# Tuning an antibody against a DUF559 domain

The target is a DUF559 domain-containing protein from Alphaproteobacteria. The binder, an antibody Fv, is modelled on a site that combines a beta strand, neighbouring helices and the target's C-terminal tail.

Target sequence: MYPVRRQISPHAARLRRDMTDVERKLWLAVRNRRLNGFKFRRQATVGPFIVDFLCIEARLIVELDGGQHGETADAPRTAYLEARGFRVLRFWNNDVIESFDGVLECIGRALASR

Starting antibody: VH: QVQLQESGPGLVKPSETLSLTCTVSGFSVGDYNWHWVRQAPGKGLEWLGVILVSGSTYYNTPFTSRLTISVDTSKNQFSLKLSSVTAADTAVYYCAREYDLALDHWGQGTLVTVSS VL: EIVLTQSPDFQSVTPKEKVTITCRASQSVVNMLHWYQQKPDQSPKLLIKHATELVSGIPSRFSGSGSGTDFTLTINSLEAEDAATYYCQQNFKYPYTFGQGTKLEIK

Co-folded model of the target and the binder:
Amino acid sequence: MYPVRRQISPHAARLRRDMTDVERKLWLAVRNRRLNGFKFRRQATVGPFIVDFLCIEARLIVELDGGQHGETADAPRTAYLEARGFRVLRFWNNDVIESFDGVLECIGRALASR
Amino acid sequence: QVQLQESGPGLVKPSETLSLTCTVSGFSVGDYNWHWVRQAPGKGLEWLGVILVSGSTYYNTPFTSRLTISVDTSKNQFSLKLSSVTAADTAVYYCAREYDLALDHWGQGTLVTVSS
Amino acid sequence: EIVLTQSPDFQSVTPKEKVTITCRASQSVVNMLHWYQQKPDQSPKLLIKHATELVSGIPSRFSGSGSGTDFTLTINSLEAEDAATYYCQQNFKYPYTFGQGTKLEIK
Repeated sequence: MYPVRRQISPHAARLRRDMTDVERKLWLAVRNRRLNGFKFRRQATVGPFIVDFLCIEARLIVELDGGQHGETADAPRTAYLEARGFRVLRFWNNDVIESFDGVLECIGRALASR
Repeated sequence: QVQLQESGPGLVKPSETLSLTCTVSGFSVGDYNWHWVRQAPGKGLEWLGVILVSGSTYYNTPFTSRLTISVDTSKNQFSLKLSSVTAADTAVYYCAREYDLALDHWGQGTLVTVSS
Repeated sequence: EIVLTQSPDFQSVTPKEKVTITCRASQSVVNMLHWYQQKPDQSPKLLIKHATELVSGIPSRFSGSGSGTDFTLTINSLEAEDAATYYCQQNFKYPYTFGQGTKLEIK
């Protein structure tokens, strides 16, 4: 079986690259307690799931979406995370790119409260 | 279970200070961000301001010089003071809890009339 | 300041029909837009958070869609108890703002 990447359209490949860059952009802003002193972990495990960004002390999960998924698979995952006391904030990748400071302010407000 | 209850005078004279208290039960007032919202008779909802867990406050632009929101953790209450009131400040005043960035619990509201 | 403009201001509707209410923001609020229901002489009640997320305990006939500047609240088979005023609200940027409201009445 040849690499799956070679079968992906140029549009899909660009979207994957953009998602990686957006995840890196957010990570650089929150790593090392840079956002209001809260510790984030990237690609963290919560039960059977891996989440994009996790702040344990605020019980906050932040997820970045590429804008192509309204998947029902996400509903059971979200229910699992919320049942364990986590709040889940989701942002579209293009919103993070176009409104980054505003997205960071939303995350900061969520961190400040339970 | 969870309850928010506004209290304060229902009648305030022009130029005086409107003072309201929201009593919180079921949650610690220190754990959430708290909002005041008002509604003039027959009109829509108007956001007044918020006090964050940190103690920081943000007020709607017309109220920045007249509005003070504060927290009393010993009484599990938060408060609103609006100075120099006029008839335009006659409204039902609501307190509300912010959870997950939305206003998920509201008090029942209290009417404050500004009149001589 | 971000202005939220709802449409329509008022609608008289028949039970069992589909109702659509729109909210347009003067600039992007990403998905930080929420919908509230207010029945006469009652406090507002949160229906939809983050544009699309149905709040626990709210009937499934309610749904929200949109992001950025254009948002929709849908009631997919109106019940008599849904007669109320509906507000959208953004909390993306201070000052937080509400739409002017949409009043639904039963024919």

All structures and binding changes here are computed predictions, with nothing measured in the lab. Antibody residues carry H: or L: for the heavy or light chain and are numbered sequentially along each. Target residues have no prefix. Each round makes one substitution in the baseline, the best design so far, and is judged against it.

## CDR-H1 beside the C-terminal helix

Round 1. Is H:N33R predicted to strengthen or weaken binding?

Result: It is predicted to weaken it sharply. H:Asn33 only grazes Arg109 and Ser113, and with arginine there the antibody cannot be placed reliably on the target. A long, positive side chain may crowd or repel Arg109, though no dependable structure confirms this.

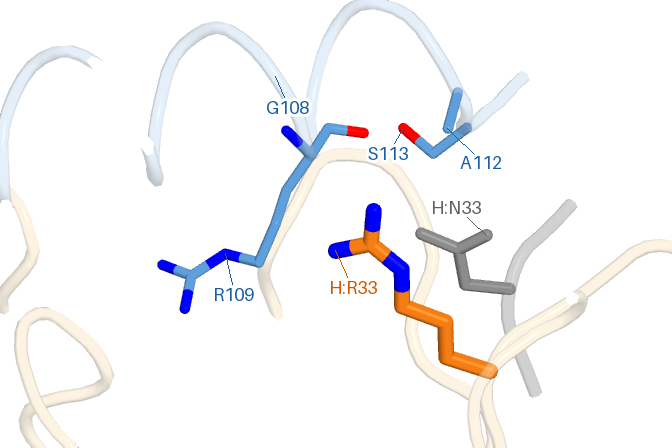
H:N33R near Arg109, Ala112 and Ser113, with the old side chain in gray, the new one in orange and target residues in blue. Each close-up shows one of several predicted models, with close polar atoms joined by dashes; only those that persist from model to model count as bonds in the text.

Round 2. Should H:N33T be carried into affinity maturation?

Result: It is optional, as predicted binding seems unaffected. Threonine still brushes Ser113 but no longer Arg109. A salt bridge appears elsewhere, between L:Lys49 and Glu82, without evident benefit. The baseline keeps asparagine.

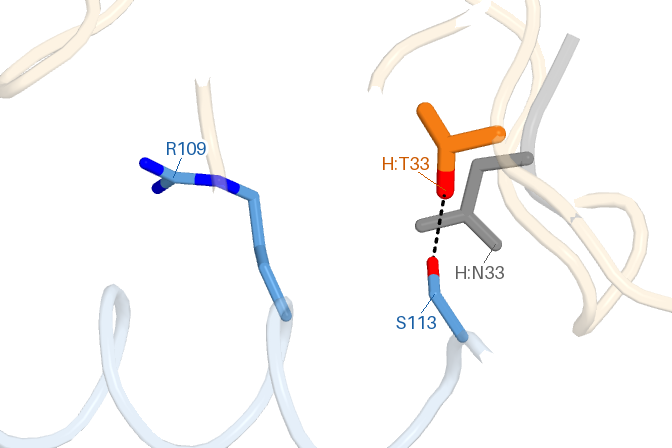
H:N33T beside the target's Arg109 and Ser113.

Round 3. What is the expected affinity change for H:N33D?

Result: A decrease is expected. Aspartate might seem a natural partner for Arg109, but it settles against no target residue, and H:Val53 loses its contact with Ala112. Perhaps the short side chain brings a charge to the interface without the reach to pair it.

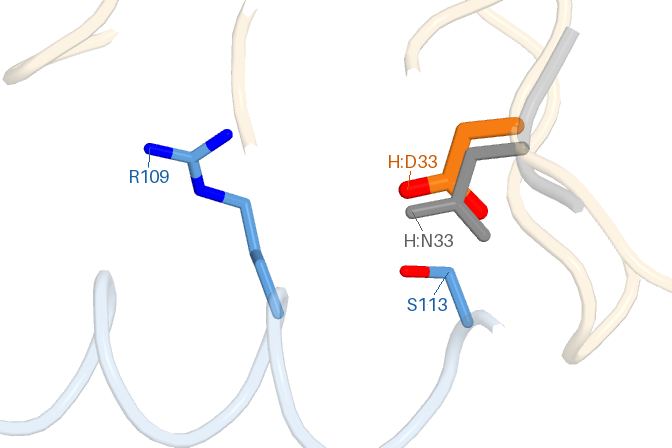
H:N33D with the target's Arg109 and Ser113.

## The light chain along the strand

Round 4. How does predicted affinity change with L:H50F?

Result: Predicted affinity falls steeply. L:His50 lies lightly against Leu89, while the phenylalanine variant gives no trustworthy model of the complex. The position may lack room for a larger ring, or may need histidine's polarity.

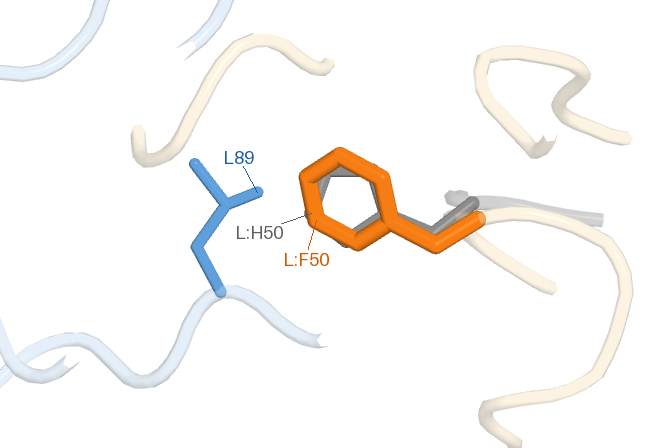
L:H50F next to the target's Leu89.

Round 5. Were the antibody to carry L:V30I, how would it fare against the baseline?

Result: It is predicted to do better, and it becomes the baseline. L:Val30 rests against Asp95. Isoleucine, one carbon larger, keeps that contact and also reaches Phe91. The added hydrophobic packing plausibly outweighs the contact that L:Phe92 loses with Ser99.

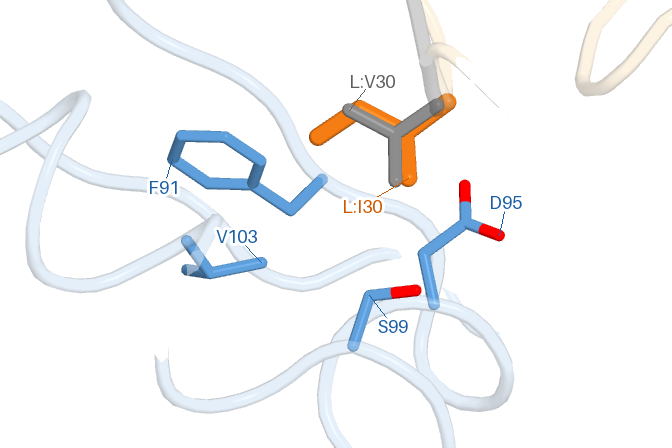
L:V30I among the target's Phe91, Asp95, Ser99 and Val103.

Round 6. Is L:N31Y predicted to tighten or loosen binding?

Result: It is predicted to loosen it greatly. L:Asn31 hydrogen-bonds to the backbone of Arg90, and with tyrosine the binding orientation becomes uncertain. A strand's backbone offers a fairly fixed partner, and tyrosine is probably too long to meet it in the same way.

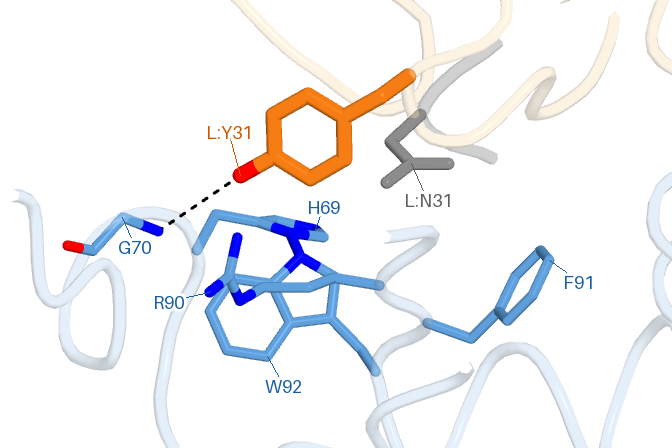
L:N31Y near the target's Arg90, Phe91 and Trp92.

Round 7. Does L:H50I belong in affinity maturation?

Result: No, it seems to undermine modelled binding badly. Histidine skims Val88 and Leu89, whereas isoleucine skims only Leu89, and H:Leu101 loses its contact with Cys106. These modest changes hardly explain so large a drop. Since phenylalanine also does poorly, histidine's shape or polarity may matter more than its contacts suggest.

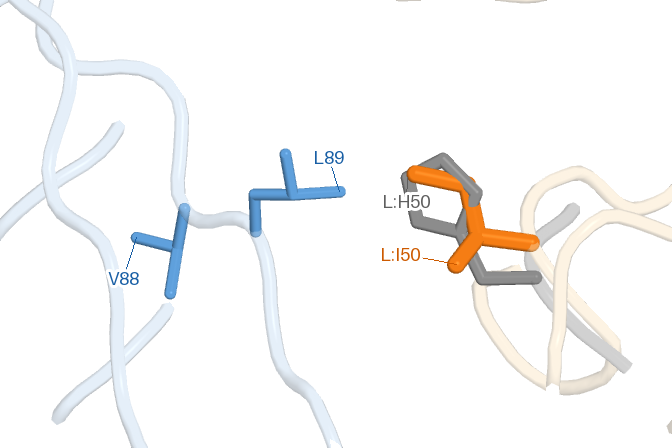
L:H50I beside the target's Val88 and Leu89.

Round 8. What affinity change is expected from L:K49H?

Result: A predicted decrease. In the current baseline, the framework residue L:Lys49 forms a salt bridge with Glu82. Histidine, shorter and mostly neutral, finds no lasting partner.

Other changes look helpful: L:His50 settles against Leu89, L:Ser67 hydrogen-bonds to Asp95, and L:Glu53 trades its closeness to negative Glu82 for a salt bridge with Arg90. They apparently cannot make up for the lysine.

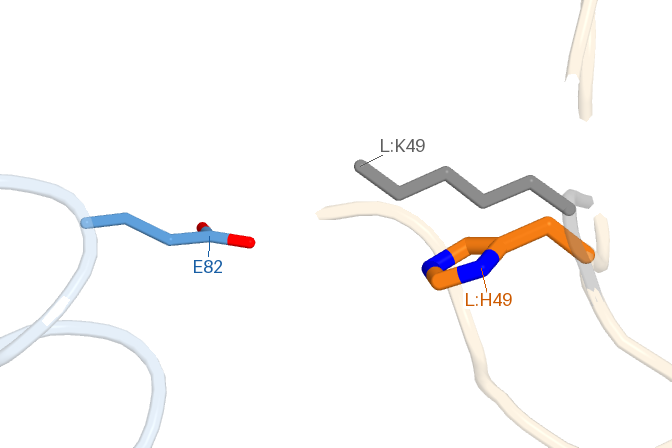
L:K49H opposite the target's Glu82.

## Where helix and strand meet

Round 9. What happens to predicted affinity with H:N33E?

Result: Predicted affinity holds steady, and the baseline stays. Where asparagine only grazes Arg109, glutamate forms the salt bridge that the shorter aspartate misses. H:Glu98 and L:Tyr96 also gain contacts with Arg109. However, H:Tyr32 comes away from Arg114 and L:Met32 from Phe91, so gains and losses may cancel.

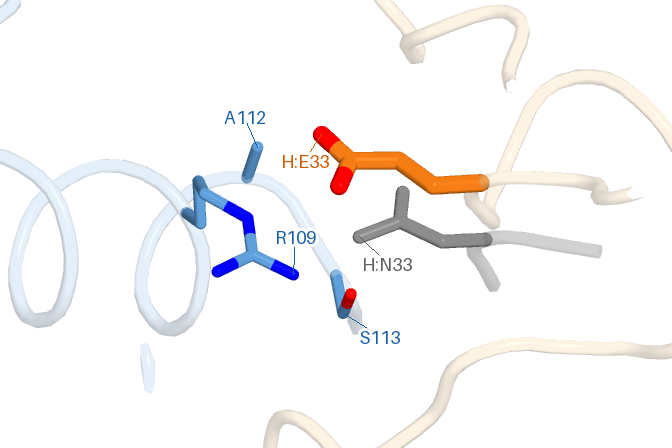
H:N33E with the target's Arg109, Ala112 and Ser113.

Round 10. How would an antibody carrying H:L101W compare with the baseline?

Result: It is predicted to fare much worse. H:Leu101 nestles between Leu89 on the strand and Cys106, Arg109 and Ala110 on the helix. With tryptophan, no convincing arrangement of the complex emerges. Its double ring is probably too big for a hollow that leucine fits.

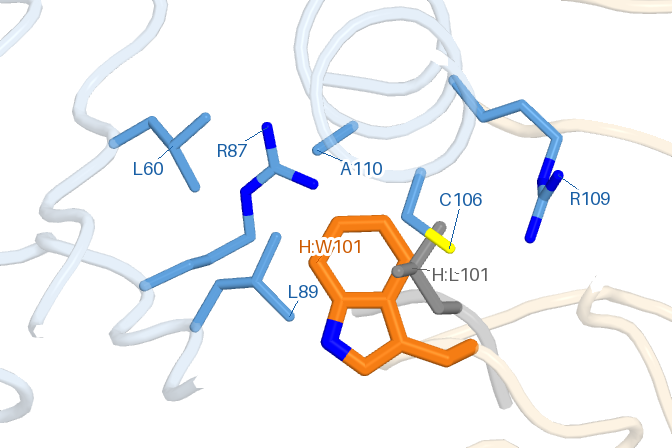
H:L101W amid the target's Leu89, Cys106, Arg109 and Ala110.

Round 11. Is L:N31F predicted to strengthen or weaken binding?

Result: It is predicted to weaken it severely. Phenylalanine's side chain cannot replace asparagine's hydrogen bond to the Arg90 backbone, and the complex cannot be modelled with confidence. Tyrosine behaves alike, which suggests that an aromatic ring fits poorly here with or without a hydroxyl.

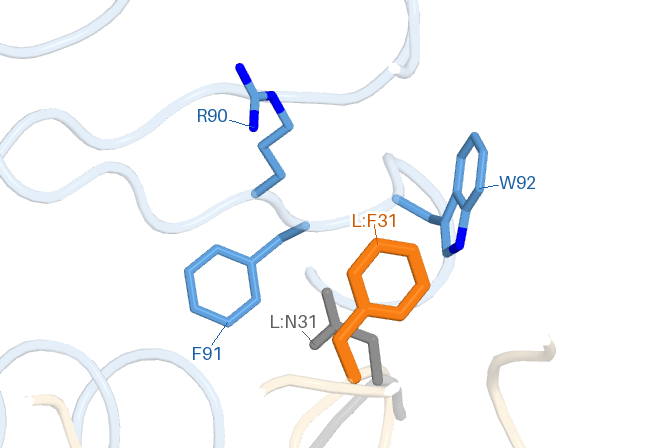
L:N31F alongside the target's Arg90, Phe91 and Trp92.

Round 12. Should affinity maturation include L:I30T?

Result: No, predicted binding suffers heavily. Threonine still touches Phe91 and Asp95, as isoleucine does, but the wider interface shifts. L:Phe92 and L:Tyr96 gain packing, while H:Asp31 loses its backbone hydrogen bond with Arg114, H:Val53 leaves Ser113 and H:Tyr99 leaves Arg87. A smaller, polar side chain may be a poor partner for Phe91 even when contact persists.

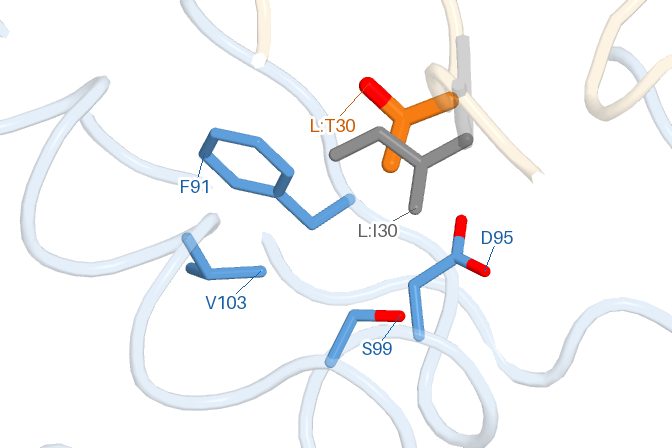
L:I30T near the target's Phe91, Asp95, Ser99 and Val103.

Round 13. What is the expected affinity change for L:N91S?

Result: An increase is expected, and L:N91S joins L:V30I in the baseline. Both asparagine and serine hydrogen-bond to Arg109 through their backbone. The difference lies in the neighbours: L:Phe92 adds its own backbone hydrogen bond to Arg109 and L:Tyr94 leans against it, although H:Leu101 loses contact with Ala110. The smaller side chain may let CDR-L3 close more snugly around the arginine.

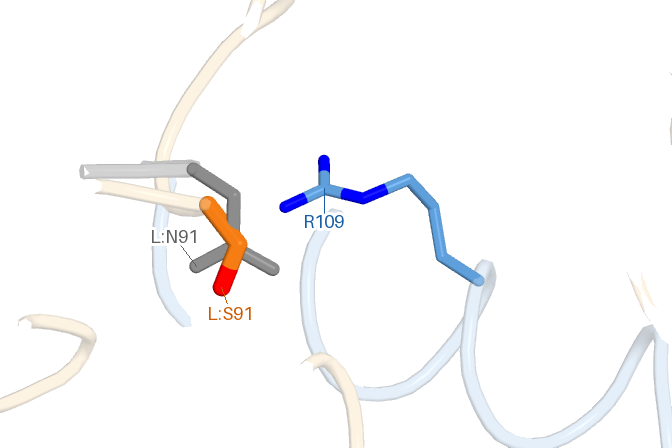
L:N91S beside the target's Arg109.

## CDR-H3 near Glu82 and Arg87

Round 14. How does predicted affinity respond to H:D100N?

Result: Predicted affinity rises, and the substitution enters the baseline. H:Asp100 lies against Arg87, but its negative charge is close to that of Glu82. Asparagine is nearly the same shape and neutral. It keeps the Arg87 contact, reaches Leu89 and hydrogen-bonds to the backbone of Val88. Either relief of repulsion or the new contacts could explain the gain.

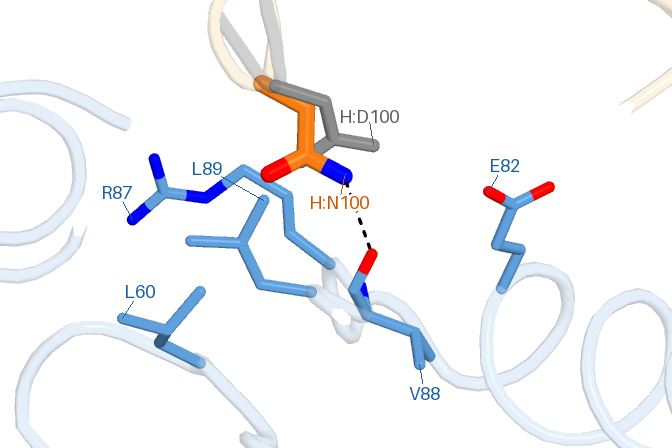
H:D100N with the target's Glu82, Arg87, Val88 and Leu89.

Round 15. Were the antibody to carry H:N100V, how would it fare?

Result: It is predicted to be on par with the baseline, which keeps asparagine. Valine also lies against Arg87 and Leu89 but lacks the hydrogen bond to Val88, and H:Leu101 slips off Leu89. The bond therefore looks dispensable. What asparagine and valine share, a lack of charge and contact with Leu89, probably matters more.

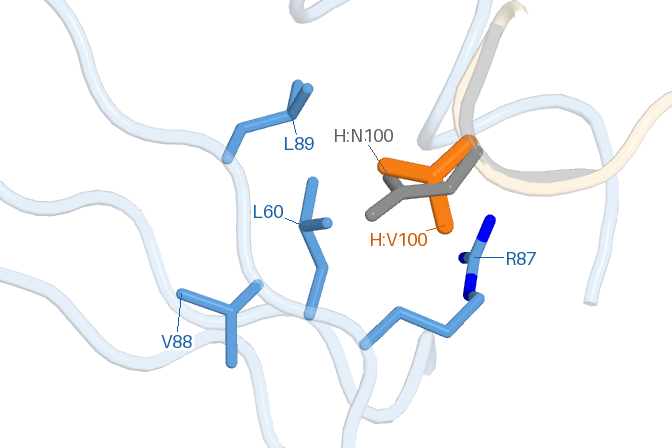
H:N100V near the target's Arg87, Val88 and Leu89.

## CDR-L1 and CDR-L3 against the helices

Round 16. Is L:I30H predicted to help or hurt binding?

Result: It is predicted to hurt it greatly. Histidine hydrogen-bonds to Asp95 and touches both it and Ser99, while L:Glu53 gains a salt bridge with Arg90. Isoleucine's contact with Phe91, however, is gone. Together with valine and threonine, this suggests that the position rewards a nonpolar side chain long enough to reach Phe91.

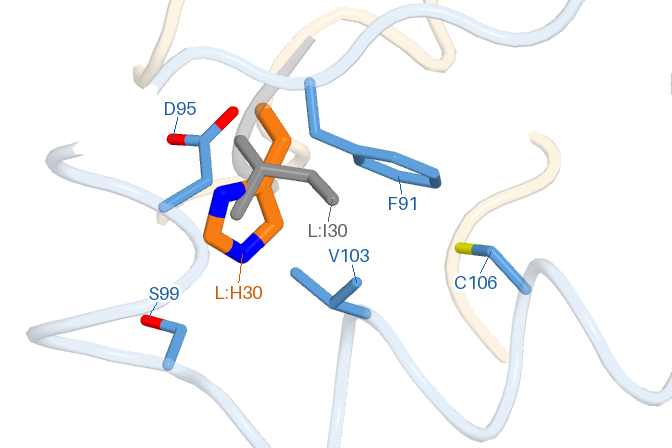
L:I30H among the target's Phe91, Asp95 and Ser99.

Round 17. Should L:Y94D go into affinity maturation?

Result: It is optional, since modelled binding seems unchanged, and the baseline keeps tyrosine. Aspartate replaces packing against Arg109 with a salt bridge, and H:Leu52, H:Glu98 and L:Tyr96 gain contacts with the same arginine. In exchange, L:Ser91 and L:Phe92 lose their backbone hydrogen bonds to it, and L:Thr52 parts from Glu71. One way of holding Arg109 appears to replace another.

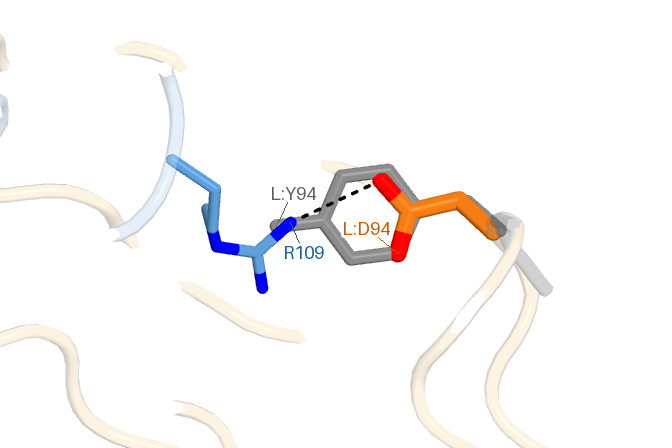
L:Y94D next to the target's Arg109.

Round 18. What affinity change is expected for L:K93E?

Result: None to speak of is predicted, so the baseline stands. Lysine and glutamate each make only glancing contact with Arg109, and the side chain is probably too peripheral for its charge to count.

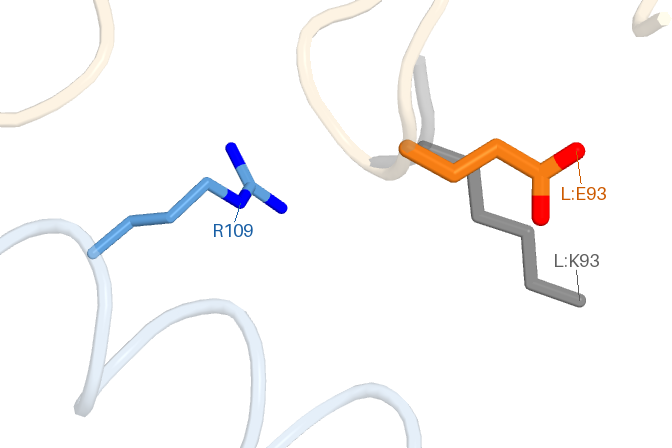
L:K93E near the target's Arg109.

## The interface as a whole

The best design carries H:D100N + L:V30I + L:N91S. It is predicted to bind far better than the starting antibody, and its interface is modelled with confidence.

Final antibody: VH: QVQLQESGPGLVKPSETLSLTCTVSGFSVGDYNWHWVRQAPGKGLEWLGVILVSGSTYYNTPFTSRLTISVDTSKNQFSLKLSSVTAADTAVYYCAREYNLALDHWGQGTLVTVSS VL: EIVLTQSPDFQSVTPKEKVTITCRASQSVINMLHWYQQKPDQSPKLLIKHATELVSGIPSRFSGSGSGTDFTLTINSLEAEDAATYYCQQSFKYPYTFGQGTKLEIK

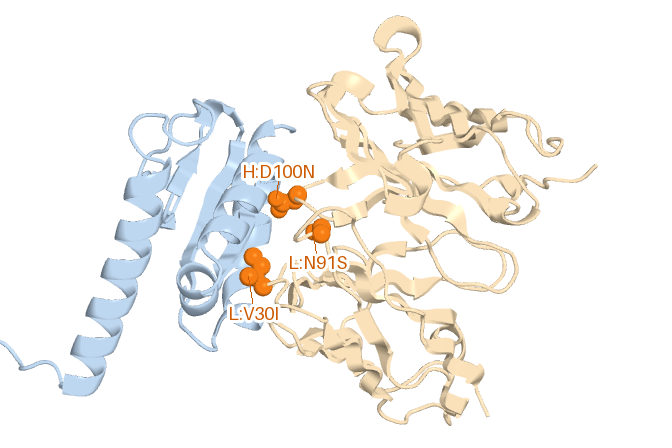
The final complex, with the target in pale blue, the antibody in pale orange and the side chains changed by H:D100N + L:V30I + L:N91S as orange spheres.

The predictions favor well-sized aliphatic side chains on the target's hydrophobic surface: L:Ile30 against Phe91, and H:Leu101 between Leu89 and Cys106. Along the strand, they favor the compact L:Asn31 for its bond to the Arg90 backbone, and histidine at L:50. Near Glu82, they prefer a positive L:Lys49 and a neutral residue at H:100, either asparagine or valine.

Arg109 is held by CDR-L3, where the small L:Ser91 is favored alongside L:Phe92, L:Tyr94 and L:Tyr96. H:Asp31, H:Tyr32, H:Val53 and H:Tyr99 cover the target's C-terminal end, though no round varies them.

The predictions argue against polar residues at L:30, aromatic rings at L:31, histidine at L:49, hydrophobic replacements at L:50, tryptophan at H:101, aspartate at H:100, and arginine or aspartate at H:33. Adding acidic residues around Arg109 brings no predicted gain, even when a salt bridge forms. On this surface, the predictions reward small adjustments of size and the removal of a badly placed charge.